Client: The target is polyhydroxyalkanoic acid synthase from Beijerinckiaceae: MSRSITMSFPHELGIAEAKRRIGERFDLLKREYVDKVGKADIAWVGDTAHLDVSALGQRATAEIEVKAADIRVEVHLPWLLAAMASKVEGLLKSNAQDTLRIGTTKKV

The starting nanobody, numbered sequentially along its chain, is: QVQLVESGGGLVQPRGSLRLSCAASGFISSIWIVSWYRQAPGKEREMVSTILIDDGRTNYSDSVKGRFTISRDNAKNTVYLHMNSLKPEDTAVYYCNAITDYGTPWGQGTQVTVSS

Consultant: All structures and binding effects here are computational predictions, with no experimental measurements behind them.

Client: Before I put the binder mutation threonine 50 to phenylalanine on the order sheet, does it hurt binding?

Consultant: No, it's predicted to help. In CDR2, Thr50 rests against only target Leu80, whereas Phe50 reaches Leu56, Gln58, Leu80 and Leu81. The ring probably fills this largely hydrophobic patch better. Elsewhere, binder Asp54 gains a salt bridge with target Lys87, though binder Leu52 and Ile99 lose some packing. This candidate becomes the template, our basis for comparison.

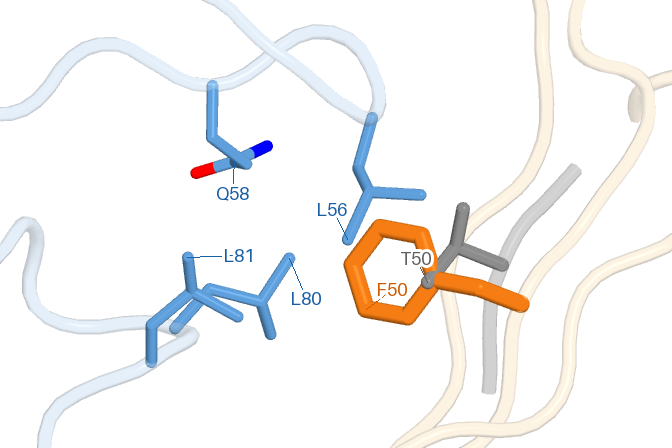
Threonine 50 to phenylalanine, with the old side chain gray, the new one orange, and target Leu56, Gln58, Leu80 and Leu81 blue. Dashes in these pictures mark polar contacts in a single prediction; only those that persist from model to model count as bonds in the text.

Client: Is binding impaired by arginine 57 to valine?

Consultant: No, predicted binding is preserved. Arg57, in CDR2, hydrogen-bonds to the backbone of target Trp79 and Leu80 and lies against Leu80. Valine keeps only the packing, so those bonds seem dispensable. The template stays.

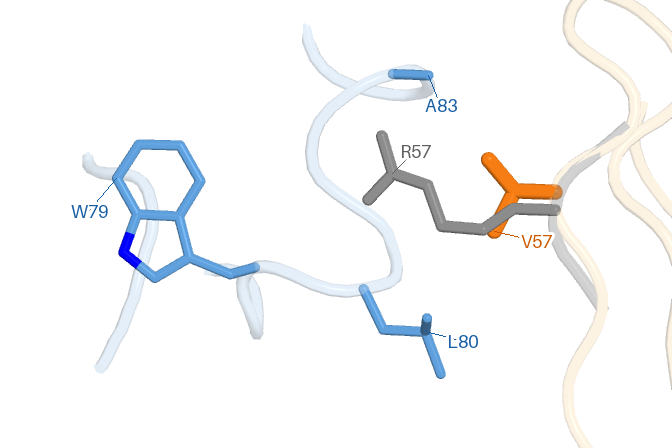
Arginine 57 to valine, beside target Trp79, Leu80 and Ala83.

Client: What happens when the binder carries leucine 52 to asparagine?

Consultant: Predicted binding deteriorates sharply. Leu52, in CDR2, nestles against target Leu81 and Met84, while the asparagine candidate has no reliable binding pose. A polar amide probably suits those greasy neighbors poorly.

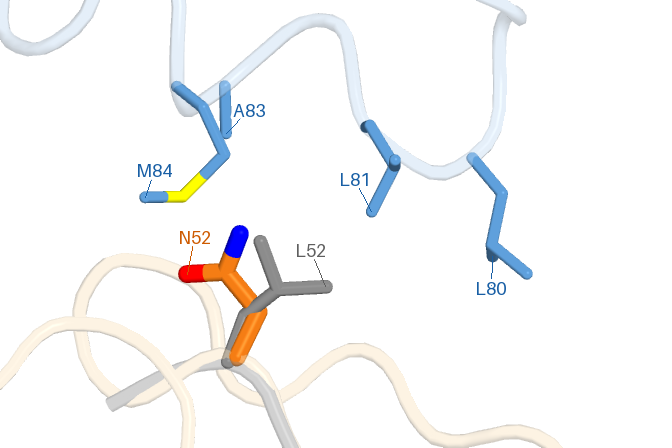
Leucine 52 to asparagine, laid onto the template's pose near target Leu80, Leu81, Ala83 and Met84.

Client: I'm tempted to drop the candidate combining isoleucine 33 to leucine, leucine 52 to phenylalanine and tyrosine 102 to isoleucine. Would I miss a better binder?

Consultant: No, drop it; predicted binding declines steeply, with no dependable pose. In the template, CDR1's Ile33 contacts target Leu56 and Met84, adjoining Leu52's patch, while CDR3's Tyr102 only grazes target Tyr33. The replacements are hydrophobic, so shape may be the trouble, but I can't single one out.

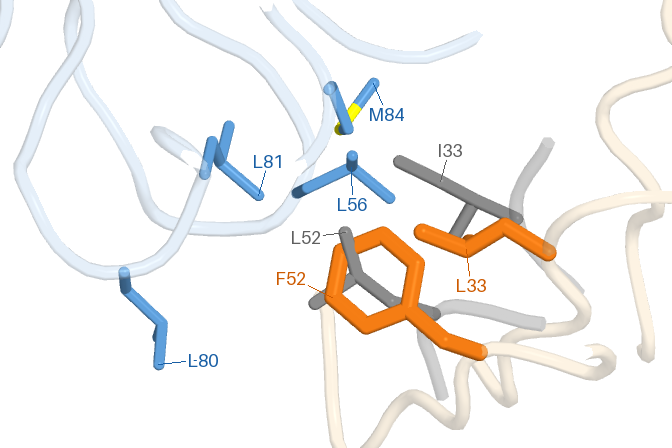
Leucine 52 to phenylalanine and isoleucine 33 to leucine, with target Leu56, Leu80, Leu81 and Met84.

Client: If we introduce leucine 52 to tryptophan, should we expect improvement?

Consultant: No, expect a large decline. Leucine's fit against target Leu81 and Met84 gives way to an uncertain pose. With both polar asparagine and bulky tryptophan faring badly, this spot appears to need the right size as well as hydrophobicity.

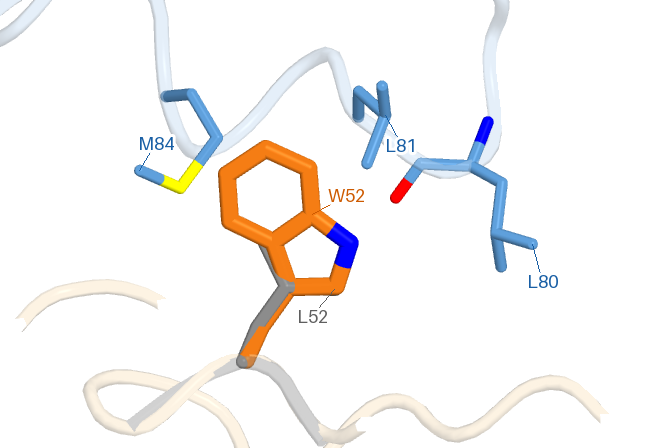
Leucine 52 to tryptophan, superimposed on the template's pose beside target Leu80, Leu81 and Met84.

Client: Does combining tryptophan 32 to phenylalanine, phenylalanine 50 to threonine and threonine 104 to leucine give better affinity than the template has?

Consultant: No, far poorer predicted affinity, and no trustworthy pose. Trp32, in CDR1, spans Met84, Lys87, Val88 and Leu91 on a target helix. Thr104, in CDR3, touches target Tyr33 and hydrogen-bonds to Glu32's backbone. This candidate alters both and undoes the helpful Phe50, so blame is hard to divide.

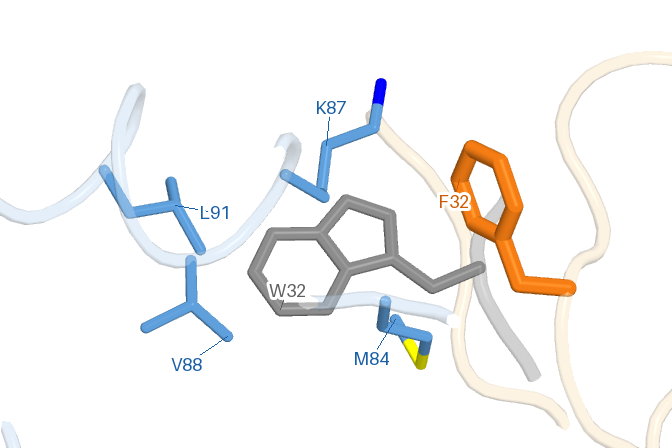
Tryptophan 32 to phenylalanine, with target Met84, Lys87, Val88 and Leu91.

Client: Before I order isoleucine 31 to leucine, serine 35 to arginine and tyrosine 102 to serine together, do they hurt binding?

Consultant: Yes, predicted binding suffers badly, leaving no credible pose. In the template, binder Ile31, Ser35 and Tyr102 only brush target Lys87, Leu56 and Tyr33, respectively. A long, charged arginine beside a leucine is my suspect, but this combination can't establish that.

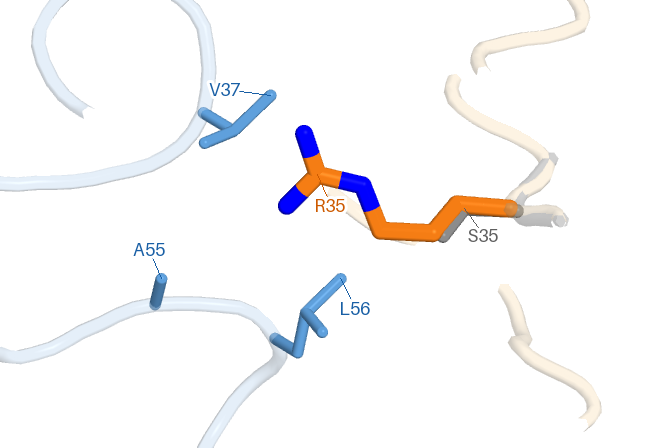
Serine 35 to arginine, laid onto the template's pose near target Val37, Ala55 and Leu56.

Client: Is binding impaired by leucine 52 to isoleucine with threonine 58 to phenylalanine and glycine 103 to isoleucine?

Consultant: Yes, severely in the prediction, which settles on no convincing pose. Binder Thr58 has no consistent target contact, but Leu52 is already sensitive, and Gly103, in CDR3, makes a backbone hydrogen bond to target Tyr33. Branched isoleucine could disturb either the packing or the loop; their effects aren't separated.

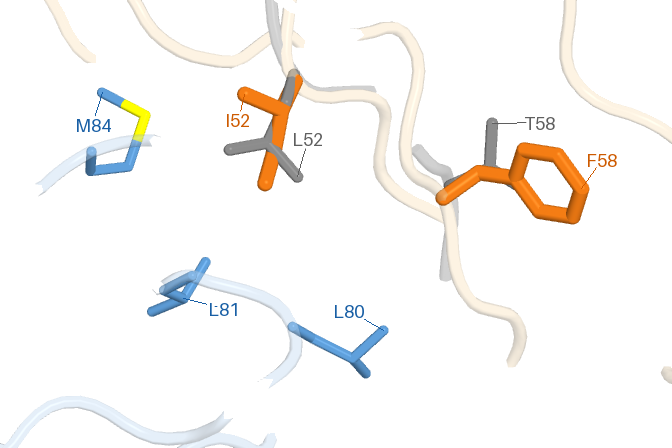
Leucine 52 to isoleucine and threonine 58 to phenylalanine, with target Leu80, Leu81 and Met84.

Client: What happens with tryptophan 32 to tyrosine, phenylalanine 50 to methionine and tyrosine 102 to phenylalanine together?

Consultant: Binding is predicted to deteriorate greatly, and the pose becomes unreliable. These mutations look conservative, yet they replace both the binder's broad ring against the target's Met84 helix and its rigid ring against target Leu56 and Leu81. Those losses may compound, though no mutation is isolated here.

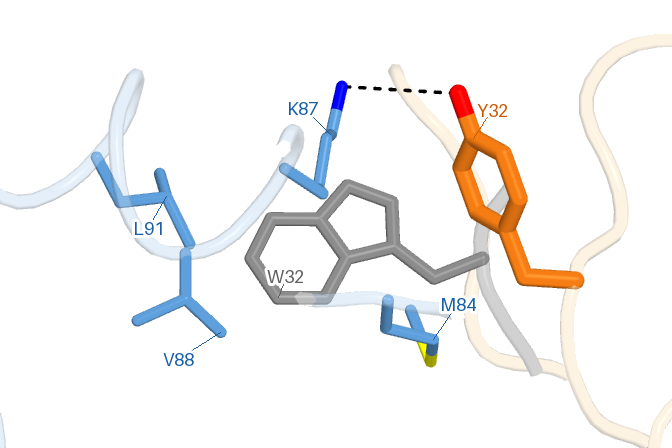
Tryptophan 32 to tyrosine, among target Met84, Lys87, Val88 and Leu91.

Client: Would dropping arginine 57 to asparagine mean missing a better binder?

Consultant: No, it's predicted to bind about the same. Asn57 keeps the hydrogen bond to target Leu80's backbone, but loses the packing there and the bond to Trp79. Binder Tyr37 and Trp106 also lose packing against target Val37 and Lys36. Position 57 seems tolerant, and we keep the template.

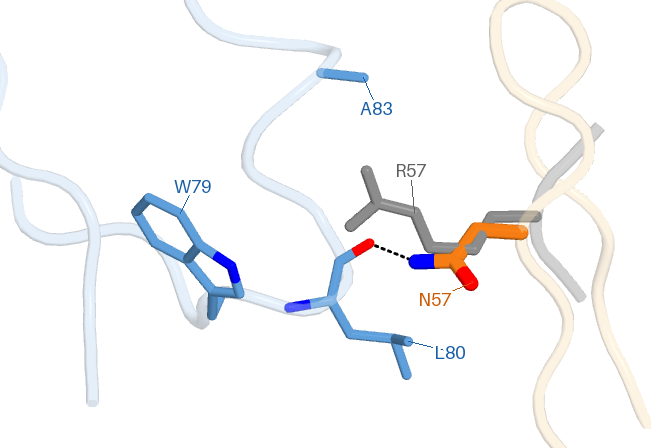
Arginine 57 to asparagine, near target Trp79, Leu80 and Ala83.

Client: Should we expect improvement from threonine 100 to asparagine?

Consultant: No, expect no meaningful change. Either residue at this CDR3 position hydrogen-bonds to target Tyr33 through its own backbone, which probably explains why the side chain matters little. The template stands.

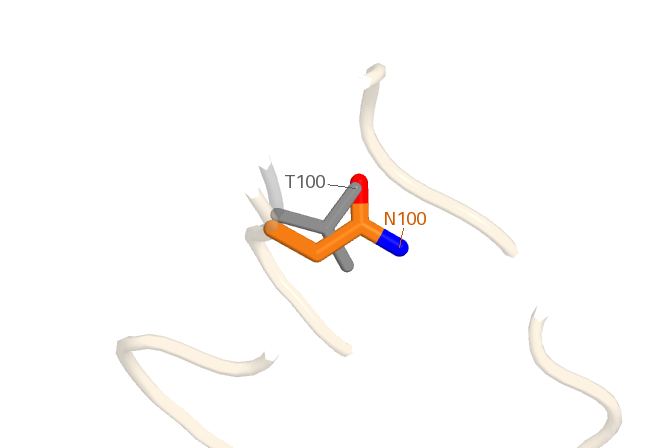
Threonine 100 to asparagine, with no target residue close enough to draw.

Client: Does threonine 104 to alanine give better affinity than the template has?

Consultant: Yes, better predicted affinity. Ala104 still sits against target Tyr33 but lacks threonine's hydrogen bond to the Glu32 backbone. Binder Ile33 also loses contact with target Leu56, and binder Arg57 its bond to Trp79. The contacts don't explain the gain; perhaps a smaller residue lets CDR3 settle more comfortably. This becomes the template, carrying Phe50 and Ala104.

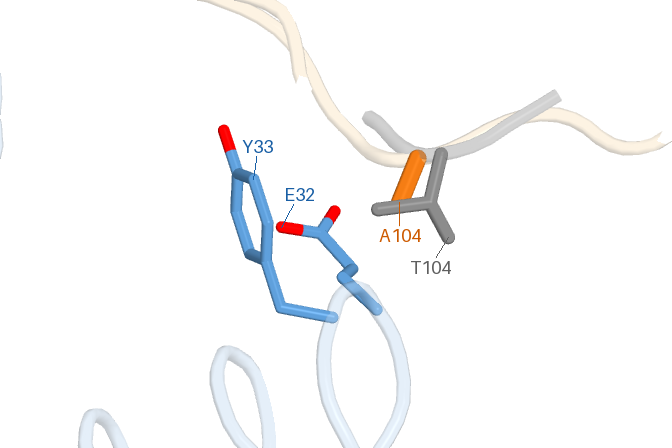
Threonine 104 to alanine, beside target Glu32 and Tyr33.

Client: Before serine 35 to arginine goes on the order sheet alone, does it hurt binding?

Consultant: Yes, predicted binding suffers heavily. Ser35, in CDR1, just skims target Leu56, and with arginine no dependable pose emerges. There is probably little room for bulk or charge here. This mutation could by itself account for the earlier combination's decline.

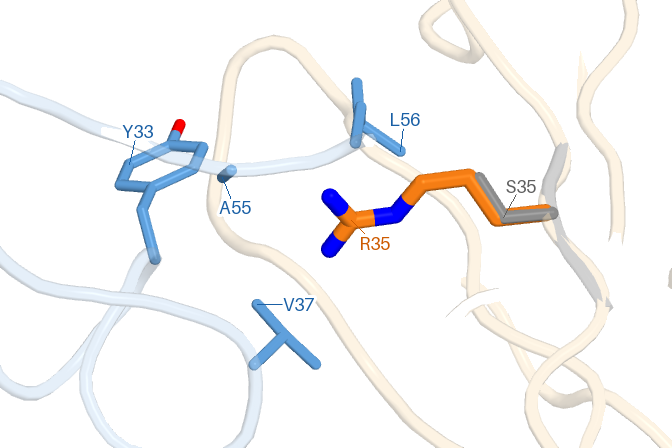
Serine 35 to arginine, superimposed on the template's pose near target Tyr33, Val37, Ala55 and Leu56.

Client: Is binding impaired by phenylalanine 50 to alanine?

Consultant: Yes, predicted binding is greatly impaired. The ring's packing against target Leu56, Gln58, Leu80 and Leu81 shrinks to a faint touch on Leu56. Binder Leu52 picks up target Leu80, but binder Arg57 loses its hydrogen bond there. As with threonine, a small residue apparently leaves the patch underfilled.

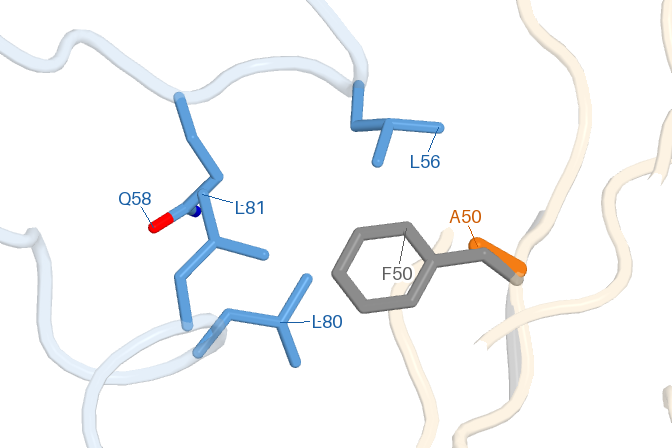
Phenylalanine 50 to alanine, with target Leu56, Gln58, Leu80 and Leu81.

Client: What happens when the binder carries just tryptophan 32 to tyrosine?

Consultant: Predicted binding deteriorates, though less drastically. In this template, Trp32 lies against target Lys87, Val88 and Leu91. Tyrosine gains Met84 but loses Val88, while binder Ile33 regains target Leu56. The smaller, more polar ring probably covers the helix less well.

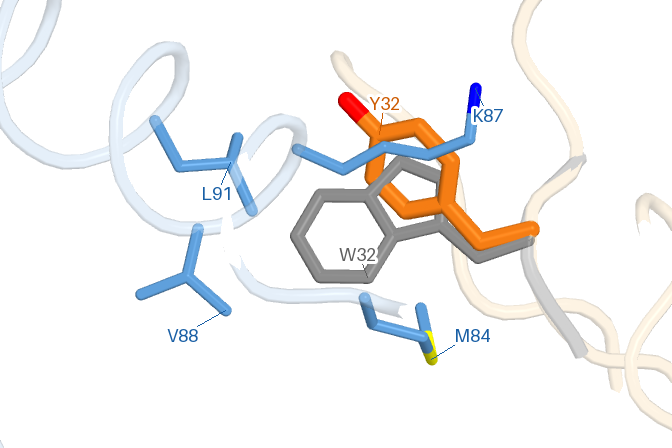
Tryptophan 32 to tyrosine, beside target Met84, Lys87, Val88 and Leu91.

Client: I'm tempted to drop valine 34 to methionine. Would I miss a better binder?

Consultant: No, predicted binding is about the same. Neither residue at this CDR1 position makes lasting contact with the target, and binder Arg57's bond to target Leu80 disappears without apparent cost. The template is unchanged.

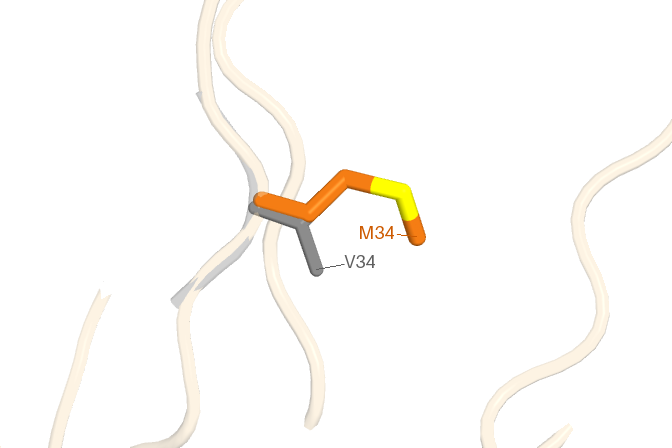
Valine 34 to methionine, with no target residue near enough to show.

Client: If we introduce tyrosine 102 to leucine, should the binder improve?

Consultant: No, expect essentially no change. Tyrosine only grazes target Tyr33, and leucine only grazes Glu32 and Tyr33, suggesting a peripheral position. Binder Ile33 regains target Leu56, but the template stays.

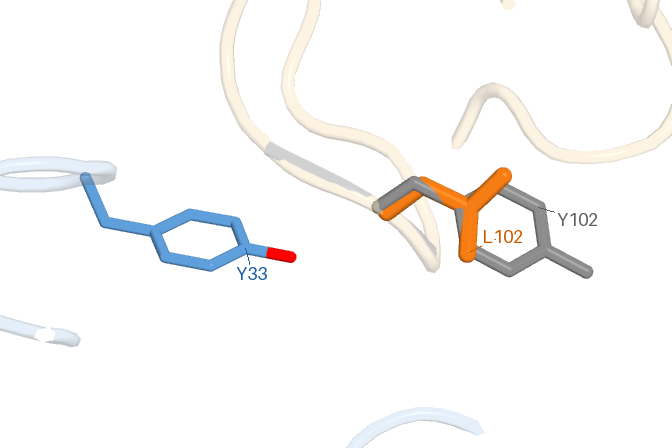
Tyrosine 102 to leucine, near target Tyr33.

Client: Does tyrosine 102 to serine give better affinity than the template has?

Consultant: No, about equal predicted affinity, so we keep the template. Ser102 adds a backbone hydrogen bond to target Tyr33, while binder Arg57 loses its bond to target Leu80. Aromatic, aliphatic and small polar residues all seem acceptable at 102.

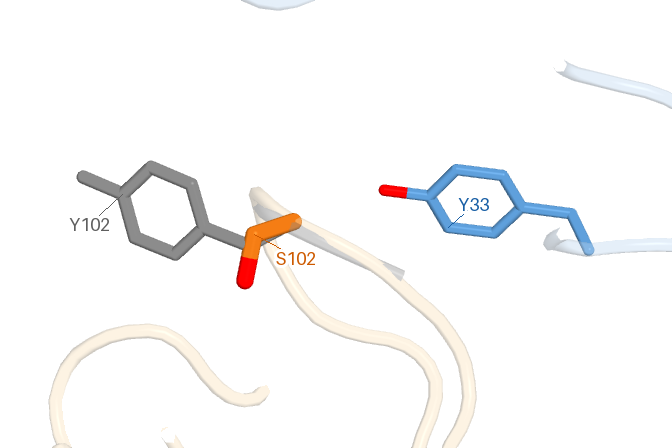
Tyrosine 102 to serine, beside target Tyr33.

Client: Before I order valine 34 to methionine, serine 35 to alanine and arginine 57 to isoleucine together, do they hurt binding?

Consultant: No, they're predicted to help. Met34 still makes no steady contact, Ala35 skims target Leu56 as serine does, and Ile57 gives up arginine's hydrogen bond and only brushes target Leu80. The gains lie elsewhere: binder Ile33 meets target Leu56, framework Tyr37 hydrogen-bonds to that leucine's backbone, and framework Arg45 packs against target Val37. The binder may seat better overall. Met34 alone is neutral, and neither other mutation is isolated, so all three go into the template.

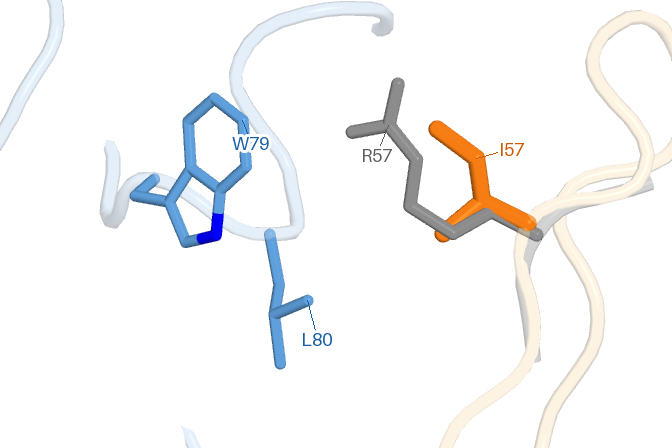
Arginine 57 to isoleucine, near target Trp79 and Leu80.

Client: Which design comes out best, and what does this target want?

Consultant: That last candidate, with Met34, Ala35, Phe50, Ile57 and Ala104. It has a confidently modelled interface and far better predicted binding than the start: QVQLVESGGGLVQPRGSLRLSCAASGFISSIWIMAWYRQAPGKEREMVSFILIDDGITNYSDSVKGRFTISRDNAKNTVYLHMNSLKPEDTAVYYCNAITDYGAPWGQGTQVTVSS

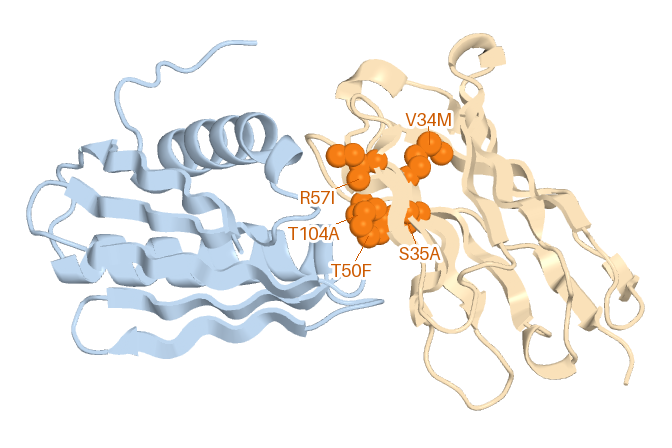
The final complex, with the target pale blue, the binder pale orange and side chains that differ from the start as orange spheres.

Consultant: The predictions favor well-fitted hydrophobic side chains at the center: binder Phe50 against target Leu56, Gln58 and Leu81, binder Leu52 against Met84, and binder Trp32 along Met84, Lys87, Val88 and Leu91. Binder Ile33, Tyr37, Met47 and Ile99 also gather around target Leu56, and binder Asp54 pairs with Lys87.

CDR3 holds target Tyr33 largely through backbone hydrogen bonds from positions 100, 101 and 103. Alanine is favored over threonine at 104, and in the final model its backbone bonds to target Glu32's. Binder positions 34, 57, 100 and 102 accept the alternatives tried singly.

The predictions argue for keeping binder position 35 small, and against arginine there, smaller residues at 32 or 50, and polar or oversized replacements for Leu52.